# A minibinder against a Sneathiella tetratricopeptide repeat protein

The site on this tetratricopeptide repeat protein from Sneathiella is a mostly helical surface where aromatic and aliphatic side chains lie among acids and bases. A binder has to cover the nonpolar parts without stranding the charges beside them, since a charged group that loses its water needs another partner. All structures and binding effects described here are predicted by computation; none comes from laboratory measurement.

Target sequence, possibly one domain of the protein: MKYFVYLFLLMMPFGLLGNAQANDFHEGVRILDSGDSIGALTYFKRCAGDGETRCQVAYASFLERGEGVAQDYSKALELYQKAAESGDATAQLNLGAFFENGYGVEADLKEAVIWYSLAARQGRDWALARKDMLITQLGSEDLLFIDKRLADYK

Starting binder, 69 residues: MSLEELYKKFKKFIEENPEIKEKILKLMREEGIEIDEETDELPKDKETRHALAVFLYERFYPFLRFVPK

The binder engages the target mainly through its third helix, which runs from the target's His26 and Asp33 toward its Leu93 and Trp126. Each mutant is built on the incumbent, the best design so far, and compared with it. Swaps always refer to binder residues.

## The Arg54 site and the second helix

On this prediction, Glu58Met would make binding much weaker. The binder's Glu58, in the third helix, rests against target Phe25 and forms a salt bridge with target Arg54. Methionine could offer the ring a nonpolar surface but has no charge for the arginine. The mutant has no reliable placement on the target, plausibly because that pairing is gone.

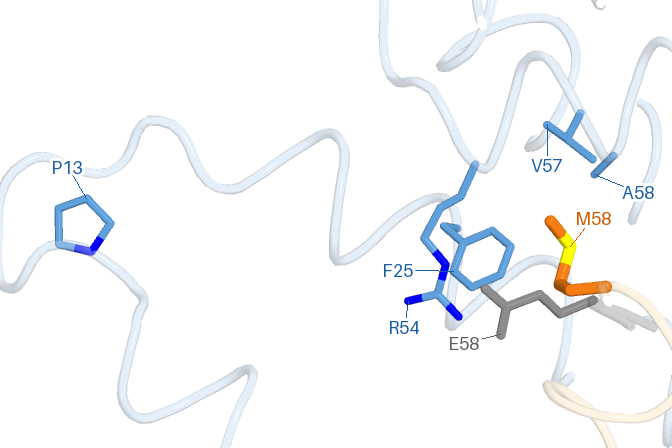
Glu58Met near target Phe25 and Arg54, with the old side chain in gray, the new one in orange and target residues in blue. Dashes in these pictures mark polar contacts in a single prediction; the text counts only contacts that most of the models share.

The Glu31Trp substitution reduces predicted affinity for the target. Glu31 lies in the binder's second helix and has no lasting target contact. With a bulky indole in place of the acid, the binding mode becomes uncertain, a result the contacts do not explain.

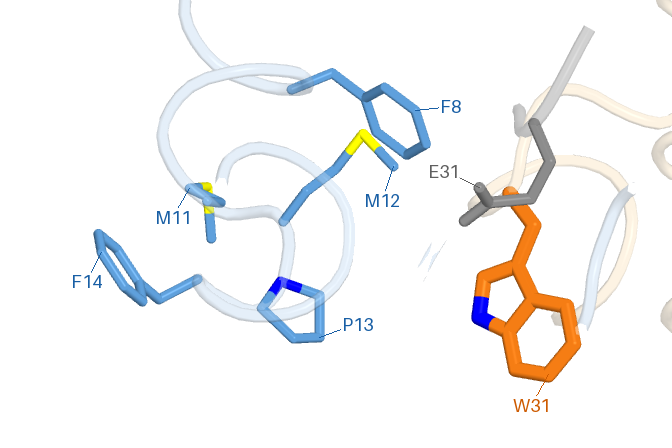
Glu31Trp with target Phe8, Met11 and Phe14.

## Along the third helix and the chain ends

In mutant Phe60Ala+Phe63Tyr, modelled target binding is greatly diminished. Both positions are in the third helix, where Phe60 makes no steady target contact and Phe63 lies against target Leu93 and Trp126. No dependable complex emerges. A hydroxyl may suit that nonpolar patch poorly, or removing the Phe60 ring may unsettle the binder itself.

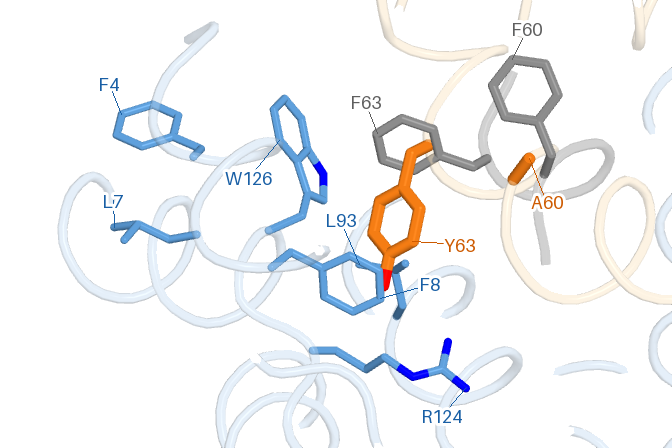
Phe60Ala+Phe63Tyr with target Leu93, Arg124 and Trp126.

Glu19Ala+Val54Tyr is predicted to make binding far weaker. Glu19, in the second helix, stays clear of the target, while Val54 in the third fits against target His26 and Val29. Tyrosine may be too large for that space, but the mutant's position is unresolved and neither swap is tested alone.

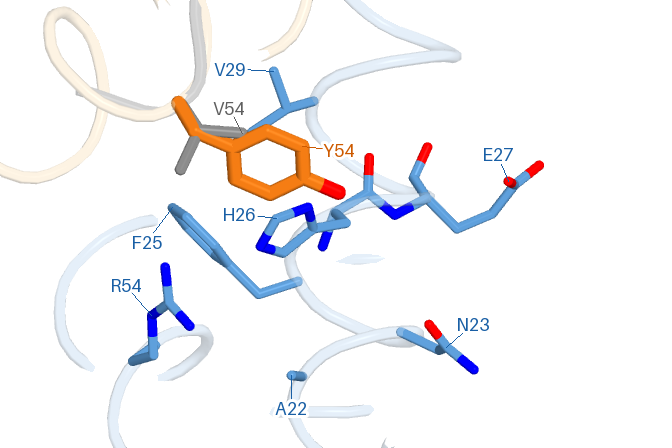
Val54Tyr, laid onto the earlier design's pose, with target Phe25, His26 and Val29.

The Pro68Trp substitution sharply reduces computed affinity. Pro68 sits in the binder's C-terminal loop without a stable target contact, yet the mutant fails to settle on the target. The contacts give no reason, although replacing proline does relax a backbone constraint.

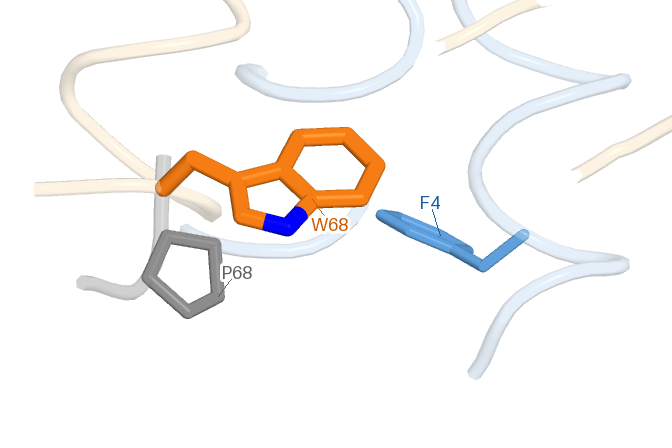
Pro68Trp with target Phe4.

For mutant His50Gln, expected binding is strongly diminished. The binder's His50, in the third helix, hydrogen-bonds to target His26 and leans against both that residue and Arg30. Glutamine can also form hydrogen bonds, but it leaves the docking in doubt, which suggests that the flat, rigid ring matters too.

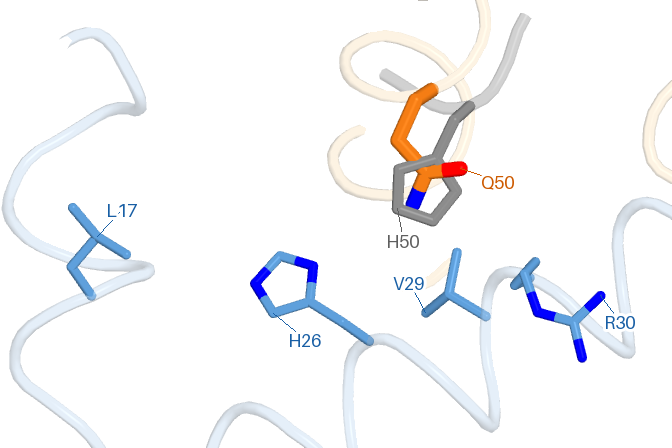
His50Gln with target His26, Val29 and Arg30.

On this prediction, Leu3Ser+Phe60Met would weaken binding considerably. Leu3, in the first helix, only grazes target Asp33, and Phe60 has no regular target partner. No trustworthy arrangement is found, and so little contact cannot account for the loss. Both swaps give up hydrophobic bulk that might support the binder's fold. The starting design is still the incumbent.

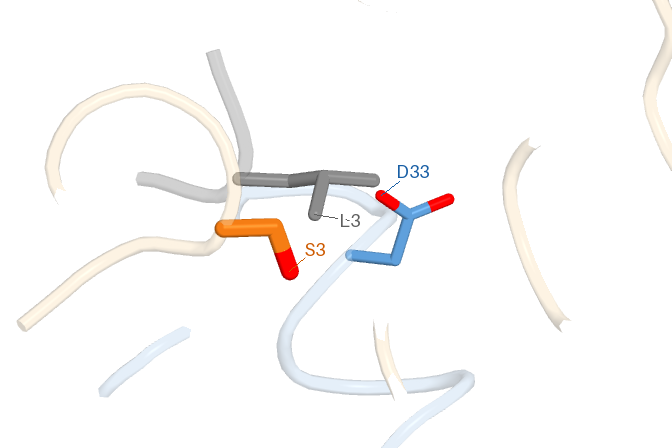
Leu3Ser with target Asp33.

## The Asp33 edge and Arg54

The Ala53Ser substitution enhances predicted affinity for the target. Ala53, in the third helix, just brushes target Val29, whereas serine donates a hydrogen bond to target Asp33. The binder's Arg49 loses its salt bridge to the same aspartate. A small donor held close to the helix appears to serve this carboxylate well enough to outweigh that loss. Ala53Ser is carried forward.

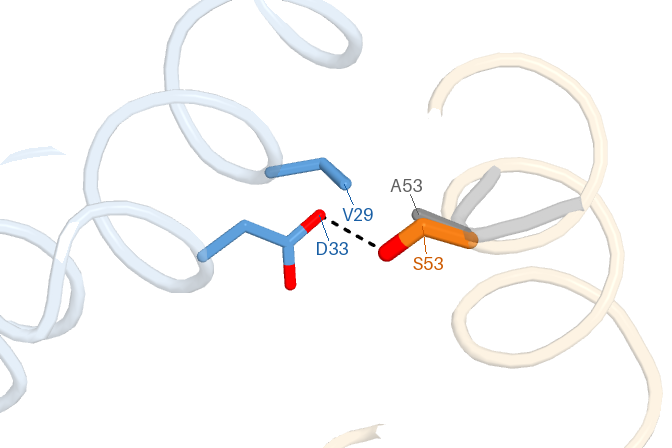
Ala53Ser with target Val29 and Asp33.

In mutant Glu58Tyr, computed target binding is diminished. Tyrosine keeps contact with target Phe25 and Arg54, reaches Val57 and Thr90, and both touches and hydrogen-bonds to Asp88. However, the salt bridge to Arg54 disappears. The binder's Tyr57 also leaves target Val29, and its Pro62 loses a backbone hydrogen bond with target Asn94. Taken with Glu58Met, this suggests that charge is worth more here than added surface.

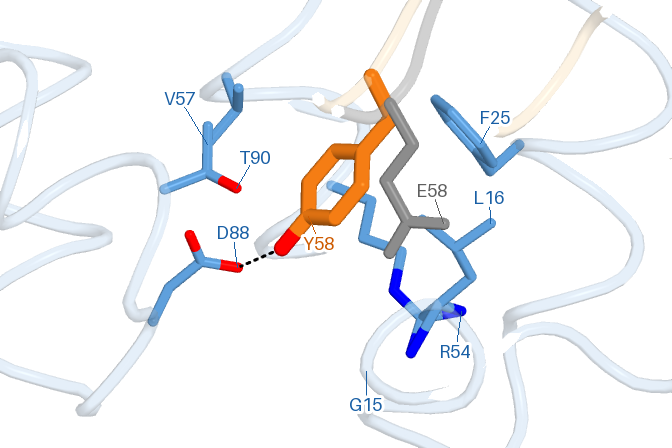
Glu58Tyr with target Phe25, Arg54, Asp88 and Thr90.

## The Leu93, Ser61 and Val29 surfaces

Arg59Asn+Phe63Arg would, by this prediction, make binding weaker. Asparagine removes a like-charge approach to target Arg124 and finds no steady partner, but Arg63 brings a positive charge back beside that residue. It leaves target Leu93 and Trp126, lying instead against Met11 and hydrogen-bonding to the Met11 backbone and to Thr90. The binder shifts, and its Phe66 picks up target Asn94. Losing the hydrophobic contact is a likely cost, though the swaps are not separated.

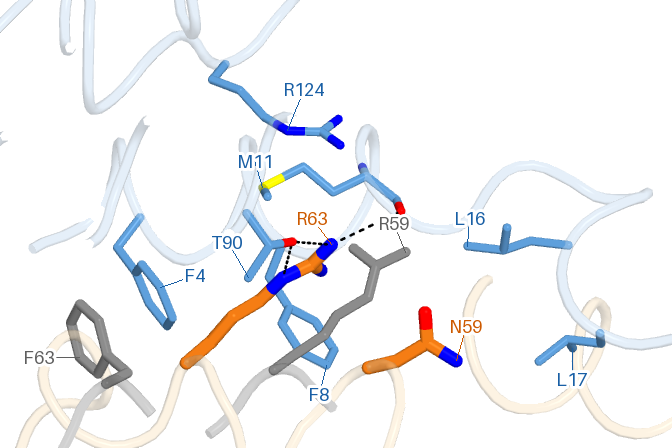
Arg59Asn+Phe63Arg with target Met11, Thr90 and Arg124.

The Tyr61Ala+Pro62Met substitutions greatly reduce modelled affinity. In the incumbent's third helix, Tyr61 covers target Ser61, Phe62, Arg65 and Glu67 and hydrogen-bonds to the last. Pro62 nestles against target Val57, Ser61 and Thr90, with a backbone hydrogen bond to Asn94. The mutant has no convincing bound position. Stripping the ring or replacing the compact proline with a flexible chain could each be responsible.

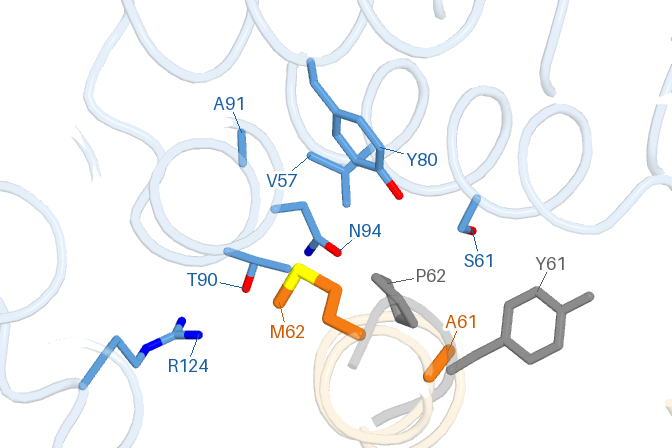
Tyr61Ala+Pro62Met, laid onto the earlier design's pose, with target Val57, Ser61, Thr90 and Asn94.

For mutant Lys23Arg+Val54Ile, predicted binding is severely diminished. Lys23 reaches from the second helix to form a salt bridge with target Asp125 and a hydrogen bond with the Gly123 backbone. Val54 is seated against target Phe25, His26 and Val29. Both swaps are conservative, yet the complex becomes ill-defined. As with tyrosine, extra bulk at position 54 may crowd the site, but arginine could share the blame.

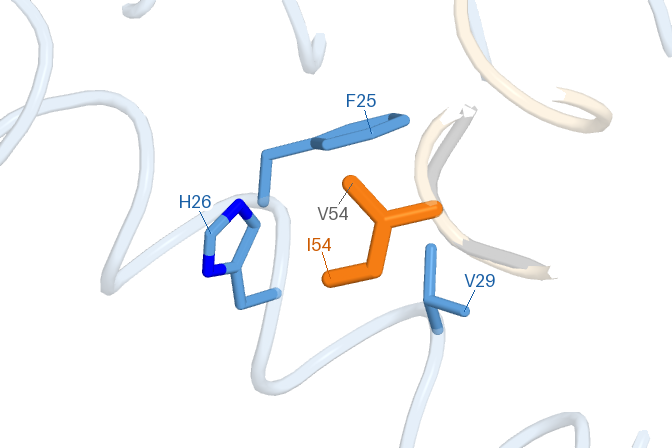
Val54Ile with target Phe25, His26 and Val29.

On this prediction, Phe63Gln+Phe66Met would make binding much weaker. Both phenylalanines meet target Leu93 and Trp126, and Phe66, near the end of the third helix, also meets Ala97. With a polar amide and a flexible thioether in their place, no clear binding mode remains. The pair probably covers this hydrophobic patch less well.

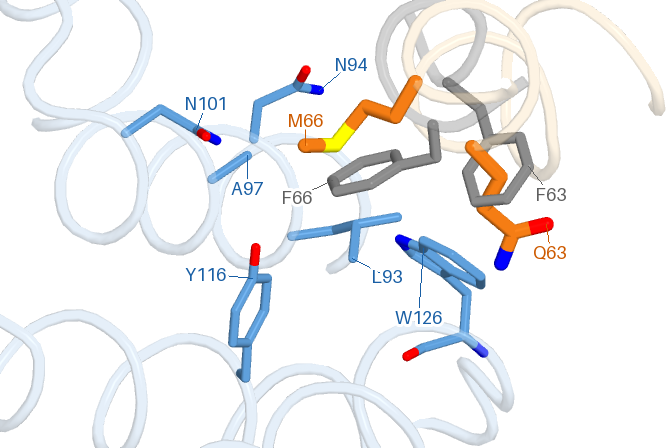
Phe63Gln+Phe66Met with target Leu93, Ala97 and Trp126.

## Asp33, Trp126 and their neighbours

The Lys9Glu+Tyr57Arg substitutions enhance computed affinity for the target. Position 9, in the first helix, has no persistent target contact before or after. In the third helix, Tyr57 lies on target Val29, Leu32 and Phe62, while arginine keeps Leu32 and forms a salt bridge with Asp33. Its aliphatic stem and charged tip suit a leucine next to an acid, which may explain the gain, although Lys9Glu could contribute.

Elsewhere, the binder's Leu3 settles against target Asp33 and its Glu58 gains a backbone hydrogen bond with target Thr90. Its Tyr61 loses packing with target Ser61, Phe62 and Glu67, and its Arg65 comes close to the target's own Arg65. Both swaps join Ala53Ser in the incumbent.

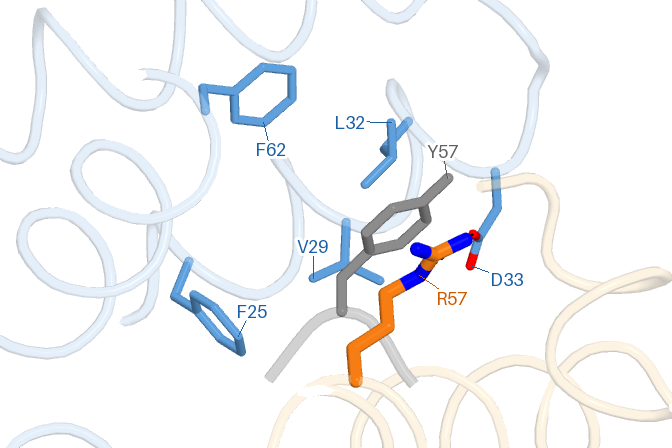
Tyr57Arg with target Val29, Leu32, Asp33 and Phe62.

In mutant Phe63Ile, expected target binding is enhanced. The incumbent's Phe63 now touches only target Trp126, whereas isoleucine reaches Leu93 as well. The binder's Phe66 regains Trp126, and its Tyr61 adds a hydrogen bond to target Arg65. Unlike the tyrosine, arginine and glutamine tried here, isoleucine is wholly nonpolar, and its compact shape seems to fit better than a ring. The swap is kept.

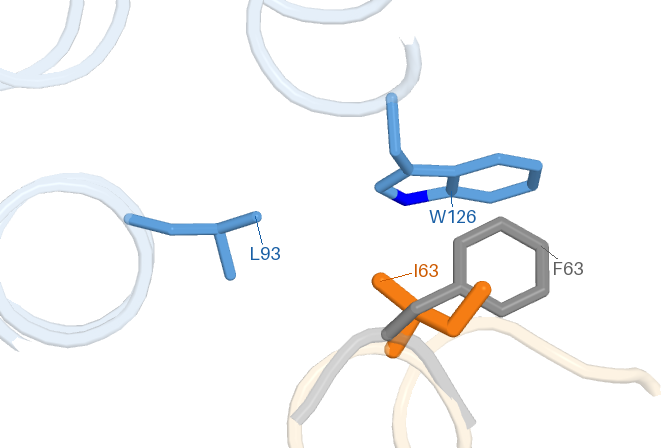
Phe63Ile with target Leu93 and Trp126.

Ser53Thr is predicted to make binding far weaker. The binder's Ser53 hydrogen-bonds to target Asp33, and threonine retains the hydroxyl, but the mutant cannot be placed with any certainty. Since alanine and serine are both accommodated, the branching methyl may crowd the interface or misdirect the hydroxyl.

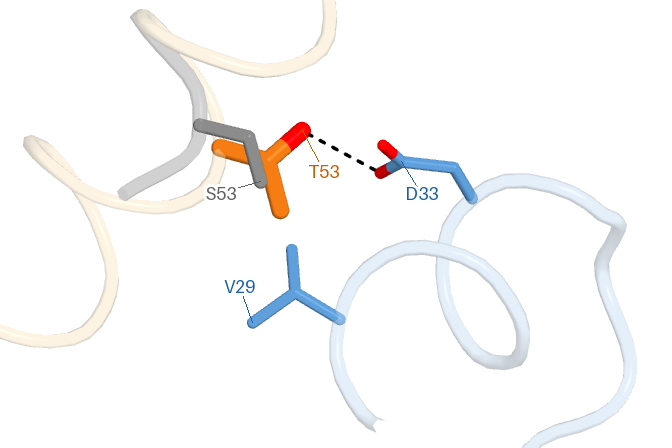
Ser53Thr with target Val29 and Asp33.

The Tyr61Ile+Phe66Met substitutions reduce predicted affinity. The binder's Tyr61 lies along target Arg65 and hydrogen-bonds to it and to Glu67. Isoleucine, with no polar group, makes only glancing contact with that arginine. Met66 keeps target Trp126 but loses Ala97. Both positions give up contacts, so either could account for the decline.

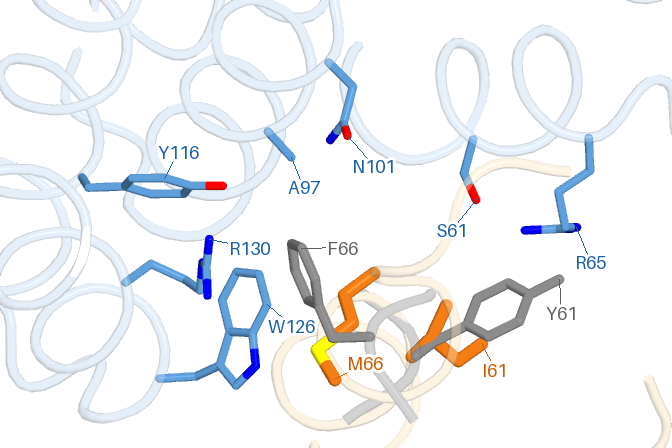
Tyr61Ile+Phe66Met with target Arg65, Ala97 and Trp126.

For mutant Leu3Trp+Arg57Lys, modelled binding is greatly diminished. Tryptophan touches target Asp33 as leucine does, and lysine preserves both the contact with target Leu32 and the salt bridge to Asp33. The binder nevertheless shifts on the target. The local contacts do not explain the loss, and keeping the same partners evidently does not guarantee the same fit.

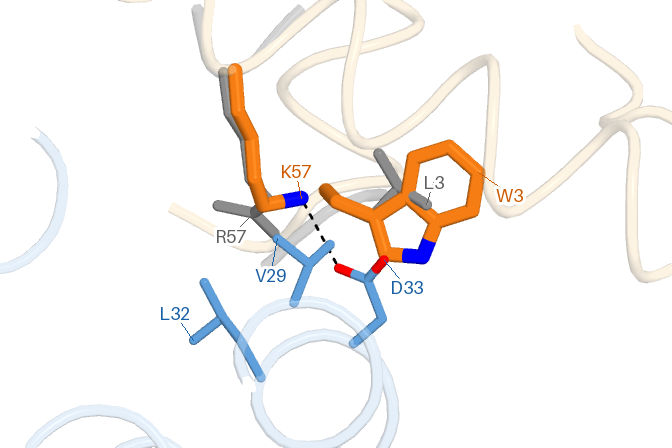
Leu3Trp+Arg57Lys with target Val29, Leu32 and Asp33.

## The complete interface

The best design overall carries Lys9Glu+Ala53Ser+Tyr57Arg+Phe63Ile. It is predicted to bind far better than the starting design, and its interface is modelled with confidence.

Final sequence: MSLEELYKEFKKFIEENPEIKEKILKLMREEGIEIDEETDELPKDKETRHALSVFLRERFYPILRFVPK

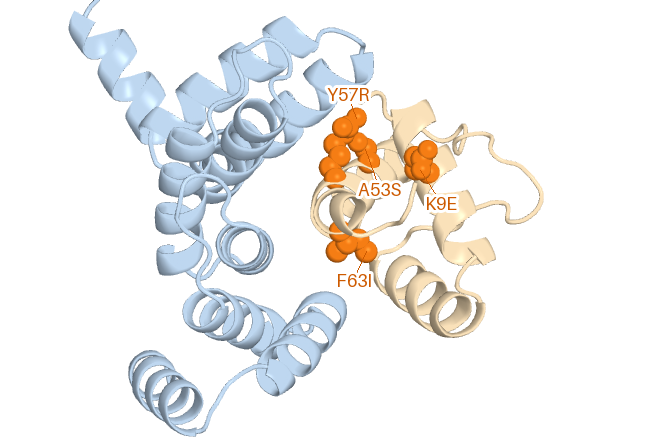
The whole final complex, with the target in pale blue, the binder in pale orange and side chains that differ from the start as orange spheres.

The predictions favor polar partners for target Asp33: a small, unbranched hydroxyl at binder position 53 and an arginine at 57 that also covers target Leu32. Nearby, they favor histidine at 50 against target His26, compact valine at 54 against target Phe25, His26 and Val29, and an acid at 58 for target Arg54.

Further along, the preferred design has tyrosine at 61 to bond with target Arg65 and Glu67. It covers target Leu93, Ala97 and Trp126 with isoleucine at 63 and phenylalanine at 66. The binder's Lys23 and Arg65 pair with target Asp125 and Glu64, respectively, though neither is tested alone.

The predictions argue against removing the charge at 58, branching at 53 and replacing the ring at 50. Less certainly, because the swaps come in pairs, they disfavor bulk at 54, polar groups at 63 and loss of the rings at 61 and 66. Even positions with no steady target contact, such as 31 and 68, need care, as tryptophan at either is expected to weaken binding.